Sequence variants of an antibody Fv against an RNA polymerase alpha subunit C-terminal domain-containing protein

The target is an RNA polymerase alpha subunit C-terminal domain-containing protein from the Terrabacteria group.

Target sequence: MTEANSGHPFPPGMSRPALQALEVAGITSLEDIARHSEAELLKLHGFGPKSIRILRPALEQIGLAFAESGKKR

Starting Fv, numbered sequentially along its heavy (H:) and light (L:) chains: VH: QVQLVQSGAEVKKPGASVKVSCKASGYTFLDDSIEWVRQAPRQGLEWMGEILIGLNVTRLNQKFKDRVTMTRDTSTSTVYMELSSLRSEDTAVYYCARETEYDVIDYWGQGTLVTVSS VL: DIVMTQTPLSLSVTPGQPASISCRSSQSVLTGSGTNYLYWYLHKPGQPPQLLIYEASNRASGVPDRFSGSGSGTDFTLKISRVEAEDVGVYYCMQGLEPPFTFGGGTKVEIK

Backbone model:
Amino acid sequence: MTEANSGHPFPPGMSRPALQALEVAGITSLEDIARHSEAELLKLHGFGPKSIRILRPALEQIGLAFAESGKKR
Amino acid sequence: QVQLVQSGAEVKKPGASVKVSCKASGYTFLDDSIEWVRQAPRQGLEWMGEILIGLNVTRLNQKFKDRVTMTRDTSTSTVYMELSSLRSEDTAVYYCARETEYDVIDYWGQGTLVTVSS
Amino acid sequence: DIVMTQTPLSLSVTPGQPASISCRSSQSVLTGSGTNYLYWYLHKPGQPPQLLIYEASNRASGVPDRFSGSGSGTDFTLKISRVEAEDVGVYYCMQGLEPPFTFGGGTKVEIK
């Protein structure tokens, strides 16, 4: 725990189940969120549509967005 | 215990505005969202929009276009919904409600009757 | 917008008999996590709406076990195994997947 703030923290309003799902998936910052599409994150048990509604404006505030759903990968 | 207490009934003329307050207690205000739902006489429930309190971001049902404004006052743990350019069709009971930590609307205010009449 | 269609529009039920209400969504409300963002509310006269069922099948706190929800994707059912006088009111399904959140047209339940 010696390296704090390797990215922007999650905004207020995230539910405990959503935070737990992200922790289990190794997702710990808004920068990490931006590496995933909305659809990928919604596969995480505990991570629901409200989390997307909270994270989208938080990402936009720092100039990021969810990754696009890839069709070729 | 979670409580949402709304302002009292209002009678308005067409073209006026109404501002309904919703005071929250029994939980951490900044960690939540407030939904607004209305029911006109002999009609079903209609979602009007939400405010994400911590981020101070709103999402509105497009049906209301620019007639609805939602604001918050963190010092009083109060959310406001203002509906402008009122029409007789806006006569309804207006509810504020909050989601639980499991993303489900479960706590409702008592409702505020707004009557729009000439 | 996701359209929610409820049937029937009304039910008149003898006390102690079962009731069943159907809700169909115009689009799936199921996500890749296996969760259905489908909710049931009861709106009793003179009271705010009351949550009964969340995520299609989970009873909200304090809701009697005579209420059960089932279904997935686009087709959902609320069942009341034995209707009691306190169950009178209008039942609504709601999808919570995509704004604008939308309610079904309601099903009025009355006692004969």

All structures and differences in binding described here are computational predictions rather than experimental observations.

Design 1 introduces H:p.Asp103Ser into CDR-H3 and is predicted to bind far worse than the starting Fv. H:Asp103 lies against target Lys50, whereas the serine variant cannot be placed on the target with confidence. Serine may lack the charge and reach to complement this basic site. The starting Fv remains the template, the best design so far, on which each change is made and judged.

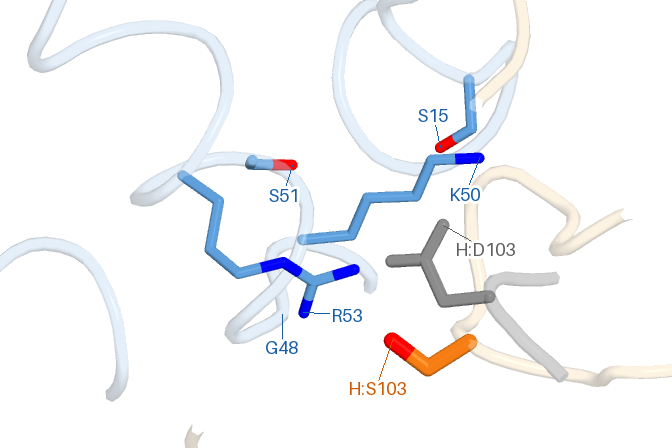
H:p.Asp103Ser overlaid on the template's pose near target Gly48, Lys50 and Arg53, with the old side chain gray, the new one orange and target residues blue. In every panel, a dashed line is a polar contact in that particular model; a bond that most other predictions lack is treated as absent in the text.

Design 2, H:p.Leu55Ile in CDR-H2, is predicted to bind more tightly. Leucine contacts target Pro11 and Ile54; isoleucine keeps Ile54 and exchanges Pro11 for Pro12. Elsewhere, H:Asp103 gains contact with target Gly48 and Pro49, and H:Glu99 trades its salt bridge with target Lys50 for a hydrogen bond from its own backbone. The differently branched side chain may help by subtly reseating the Fv. This design becomes the template.

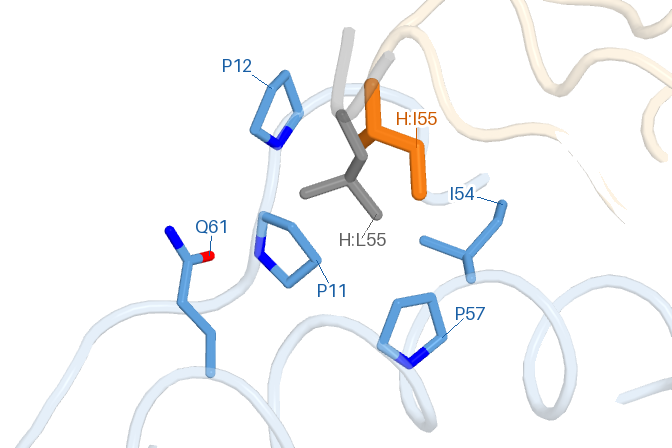
H:p.Leu55Ile beside target Pro11, Pro12 and Ile54.

In design 3, the CDR-L1 change L:p.Thr31Val is predicted to be neutral. Both side chains rest on target Leu42, and H:Glu101 picks up a contact with target Pro17. Valine has nearly the shape of threonine, which suggests that the hydroxyl contributes little here. The template keeps threonine.

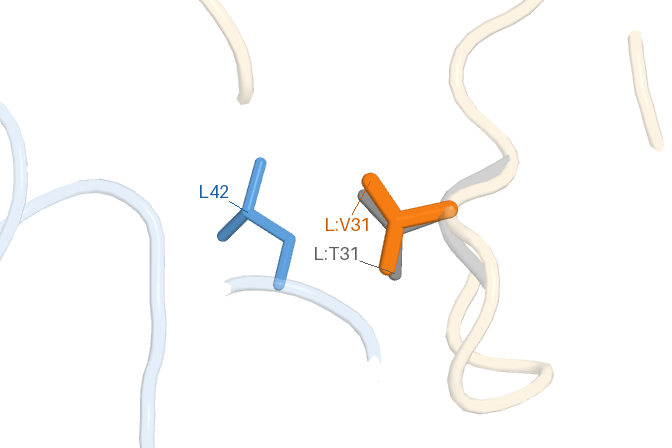
L:p.Thr31Val beside target Leu42.

Design 4 carries L:p.Thr31Tyr and is a far poorer predicted binder. Where threonine fits against target Leu42, tyrosine leaves the complex without a reliable arrangement. Since valine is tolerated, the bulk of the ring is a plausible cause. The change is discarded.

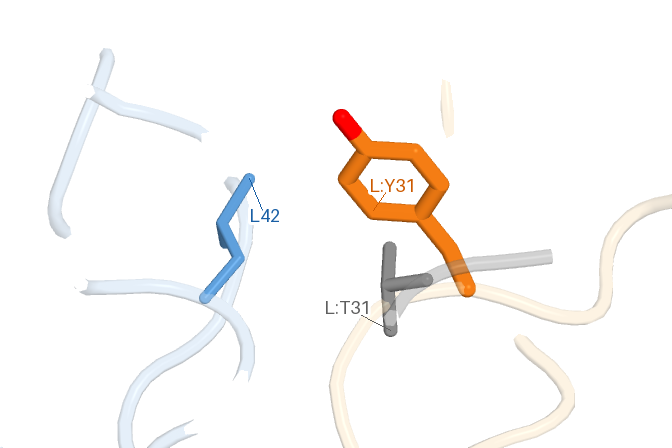
L:p.Thr31Tyr with target Leu42.

Design 5, H:p.Tyr102Thr in CDR-H3, is predicted to bind better. The tyrosine lies against target Pro17, which threonine only grazes. H:Glu101 loses its salt bridge with target Arg16, while the backbone of H:Thr100 gains a hydrogen bond to target Lys50. Removing the ring may let the loop settle around that lysine, outweighing the lost contacts. The change is carried forward in the template.

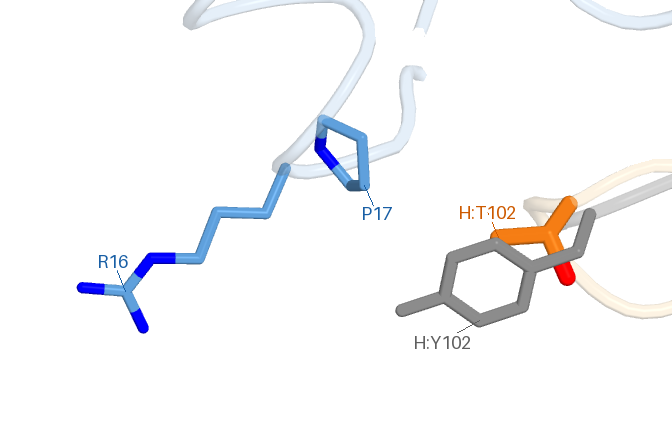
H:p.Tyr102Thr near target Arg16 and Pro17.

With L:p.Thr31Ile, design 6 is predicted to bind more weakly. Threonine's packing against target Leu42 gives way to glancing contacts with Leu42, Phe47 and Pro49, and H:Asp103 loses touch with target Gly48. Taken with valine and tyrosine, this suggests a site with little room, where even one carbon beyond valine disturbs the fit. The template is unchanged.

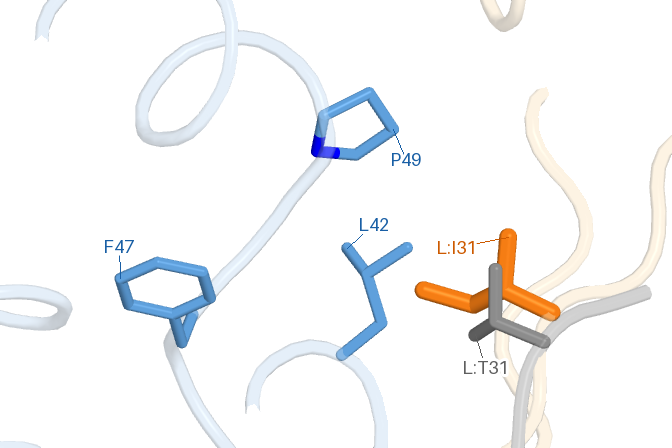
L:p.Thr31Ile among target Leu42, Phe47 and Pro49.

The change in design 7, L:p.Ser33Tyr in CDR-L1, is predicted to be deleterious. L:Ser33 shares a backbone-to-backbone hydrogen bond with target Leu42 and contacts Lys43. Tyrosine instead packs against and hydrogen bonds to target His45, and L:Thr31 comes away from Leu42. The large side chain appears to displace the loop, at a cost its new contacts do not repay. Serine is retained.

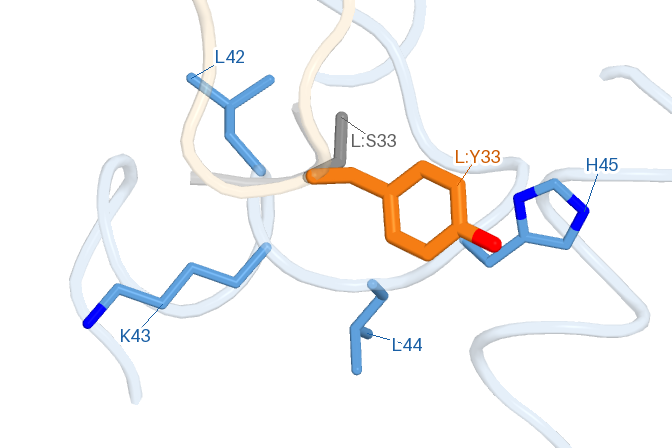
L:p.Ser33Tyr with target Leu42, Lys43 and His45.

Design 8 places L:p.Leu97Ile in CDR-L3 and is predicted to bind about as well as the template. Leucine sits against target Pro49, which isoleucine scarcely reaches. Close packing at this position therefore seems to matter little, and the change is not adopted.

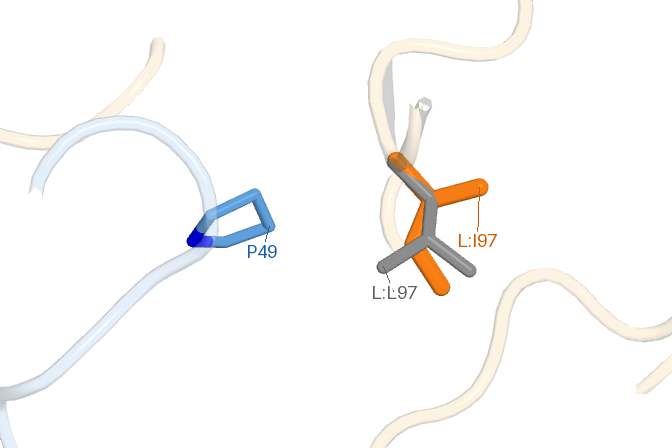
L:p.Leu97Ile beside target Pro49.

Design 9, L:p.Phe101Glu in CDR-L3, is predicted to bind much more weakly. The phenylalanine lies against target Arg53, and with glutamate no dependable binding mode emerges. An acid might seem a natural partner for arginine, but H:Glu50 and H:Glu99 already pair with this one. The change probably crowds like charges together while removing a flat packing surface. The template stands.

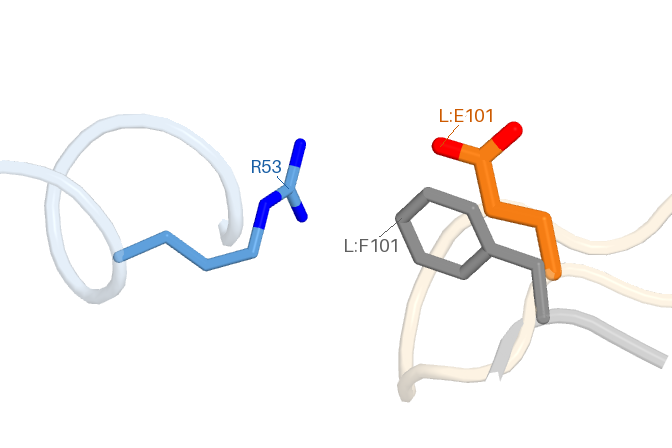
L:p.Phe101Glu beside target Arg53.

In design 10, H:p.Val57Met in CDR-H2 is predicted to be strongly deleterious. Valine and methionine both contact Pro57 in a target helix, so the contacts do not explain the loss. A long, flexible side chain may simply fit less well than a short, branched one. Valine stays.

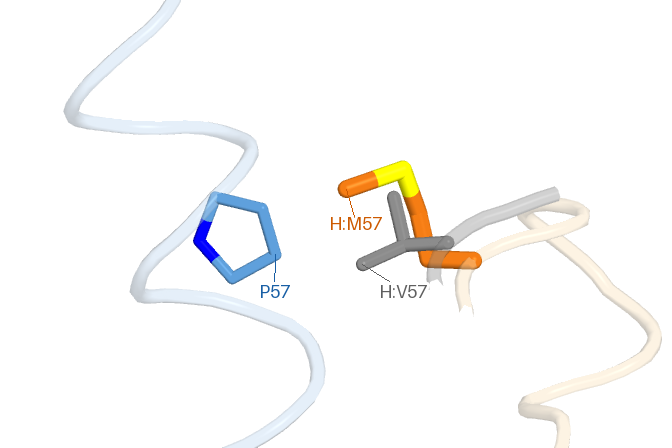
H:p.Val57Met with target Pro57.

Design 11 carries H:p.Glu50Trp in CDR-H2 and is predicted to bind far worse. H:Glu50 forms a salt bridge with target Arg53, while the placement of the tryptophan variant is uncertain. Tryptophan cannot supply the negative charge and needs much more space, either of which could be responsible. The change is dropped.

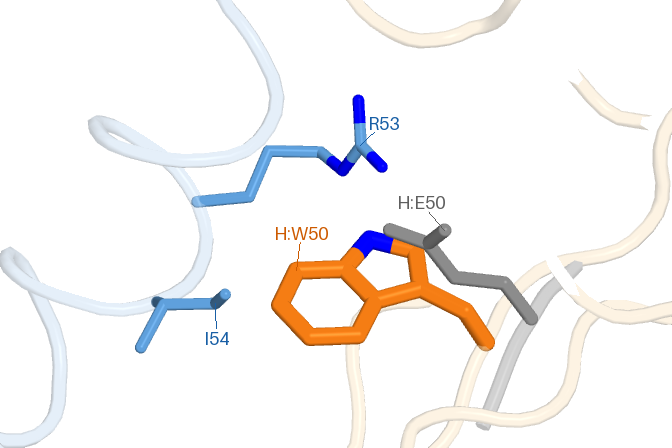
H:p.Glu50Trp near target Arg53 and Ile54.

Design 12 carries H:p.Glu101Ser in CDR-H3 and is predicted to bind far better. Both residues contact Ser15 in a target loop, and the only difference elsewhere is that H:Leu52 loses contact with target Arg53, so the contacts offer no clear reason. The glutamate lost its salt bridge with target Arg16 in design 5, and removing an unpaired charge may lower the cost of excluding water from the interface. This design becomes the template.

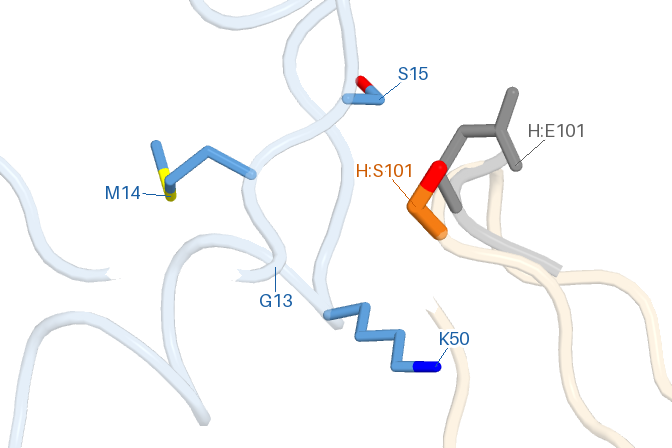
H:p.Glu101Ser near target Gly13, Ser15 and Lys50.

Design 13, L:p.Phe101Gln, is a poorer predicted binder. Glutamine only brushes target Arg53, against which the ring packs, and L:Leu97 loses its contact with target Pro49. Because an uncharged replacement also carries a penalty, the aromatic surface itself appears useful; the larger loss with glutamate, on an earlier template, may reflect added repulsion. Phenylalanine is kept.

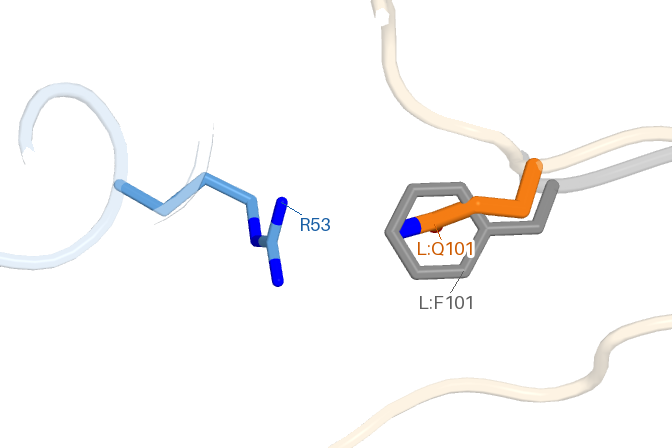
L:p.Phe101Gln with target Arg53.

In design 14, H:p.Ser101Lys leaves predicted binding essentially unchanged. Lysine keeps the contact with target Ser15 and extends to Gly13, while L:Leu97 parts from target Pro49. That a long, basic residue does as well as serine suggests the gain in design 12 comes from removing the acid rather than shortening the side chain. The template keeps serine.

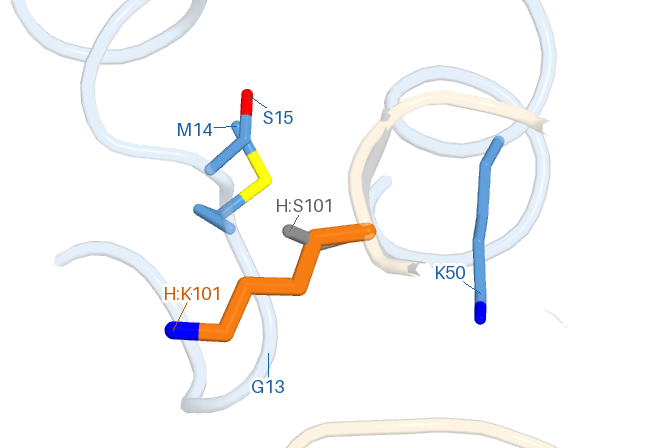
H:p.Ser101Lys near target Gly13, Met14 and Ser15.

The change in design 15, L:p.Ser33Asn, is predicted to be neutral. Asparagine preserves the main-chain hydrogen bond with target Leu42 and the contact with Lys43. It adds packing against target Leu44 and hydrogen bonds to the backbone of Leu42, Leu44 and Phe47. These bonds may only replace those otherwise made with water, although asparagine, unlike tyrosine, seems to leave the loop in place. It is not carried forward.

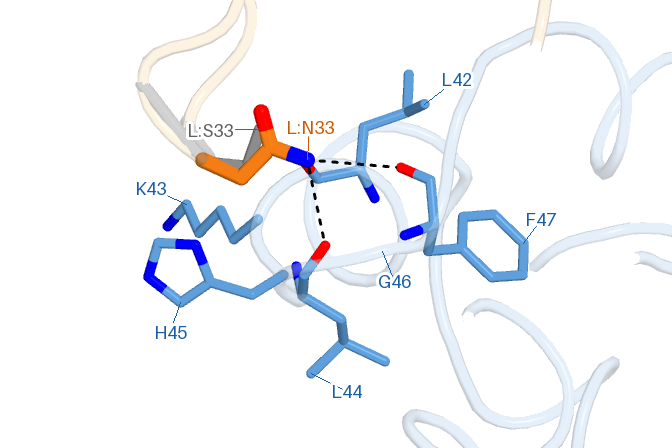
L:p.Ser33Asn alongside target Leu42, Lys43, Leu44 and Phe47.

With H:p.Asp103Ile, design 16 is predicted to bind far more weakly. In the template, aspartate contacts target Gly48, Pro49 and Lys50 and hydrogen bonds to the Lys50 backbone. Isoleucine keeps only the packing with Pro49 and Lys50, and L:Thr31 loses target Leu42. A target helix begins at Pro49, and the free backbone amides at the start of a helix suit a carboxylate, which could explain why neither isoleucine nor serine substitutes. Aspartate remains.

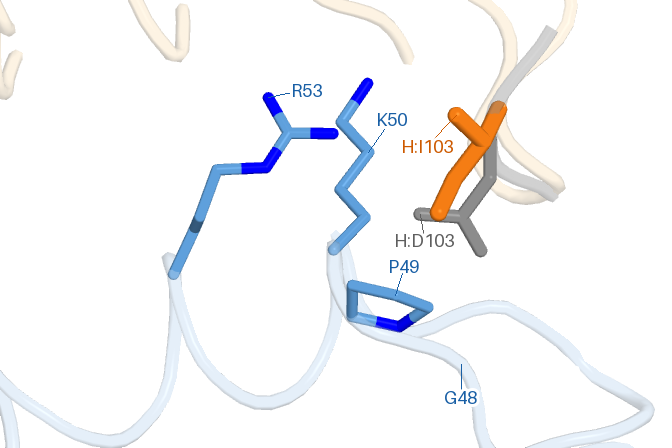
H:p.Asp103Ile beside target Gly48, Pro49 and Lys50.

Design 17, H:p.Glu50Arg, is a much poorer predicted binder. The change removes the acid that pairs with target Arg53, and no convincing complex is obtained. Repulsion between the arginines is likely, and the similar result with tryptophan points to the missing salt bridge as a shared cause, though both replacements are also larger. The template is retained.

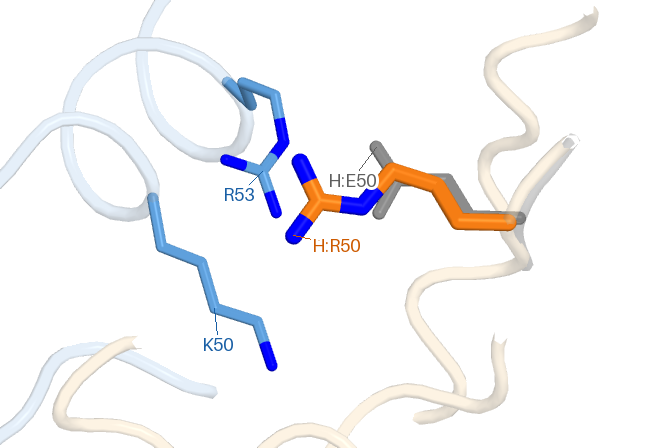
H:p.Glu50Arg overlaid on the template's pose near target Lys50 and Arg53.

The best design overall is design 12, which combines H:p.Leu55Ile/p.Glu101Ser/p.Tyr102Thr with an unchanged light chain. It is predicted to bind far more tightly than the starting Fv, and its interface is modelled with confidence.

Its sequence is: VH: QVQLVQSGAEVKKPGASVKVSCKASGYTFLDDSIEWVRQAPRQGLEWMGEILIGINVTRLNQKFKDRVTMTRDTSTSTVYMELSSLRSEDTAVYYCARETSTDVIDYWGQGTLVTVSS VL: DIVMTQTPLSLSVTPGQPASISCRSSQSVLTGSGTNYLYWYLHKPGQPPQLLIYEASNRASGVPDRFSGSGSGTDFTLKISRVEAEDVGVYYCMQGLEPPFTFGGGTKVEIK

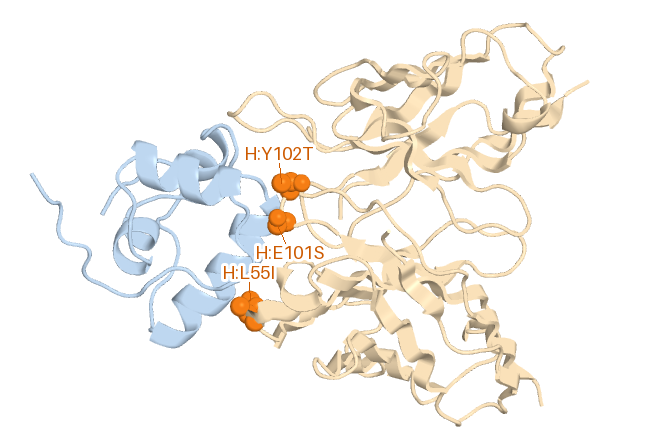
The whole complex with H:p.Leu55Ile/p.Glu101Ser/p.Tyr102Thr, showing the target in pale blue, the Fv in pale orange and the changed side chains as orange spheres.

The predictions favor a binder organized around the basic target helix that carries Lys50 and Arg53. They call for acids with defined partners: H:Asp103 at the start of the helix, and H:Glu50 paired with Arg53, which also takes an aromatic contact from L:Phe101 and a salt bridge from the unvaried H:Glu99. Target Lys50 is further held by hydrogen bonds from H:Ser33 and the backbones of H:Glu99 and H:Thr100. The neighboring nonpolar surface prefers branched aliphatic side chains, with H:Ile55 against target Pro12 and Ile54, and H:Val57 against target Pro57.

Around this core, the predictions favor threonine over tyrosine at H:102, and serine or lysine over an unpaired glutamate at H:101. Near target Leu42 they favor compact residues, threonine or valine at L:31 and serine or asparagine at L:33. They disfavor bulk at those CDR-L1 positions, methionine at H:57, polar replacements of L:Phe101 and loss of the acid at H:50 or H:103. Additional contacts alone do not ensure tighter predicted binding.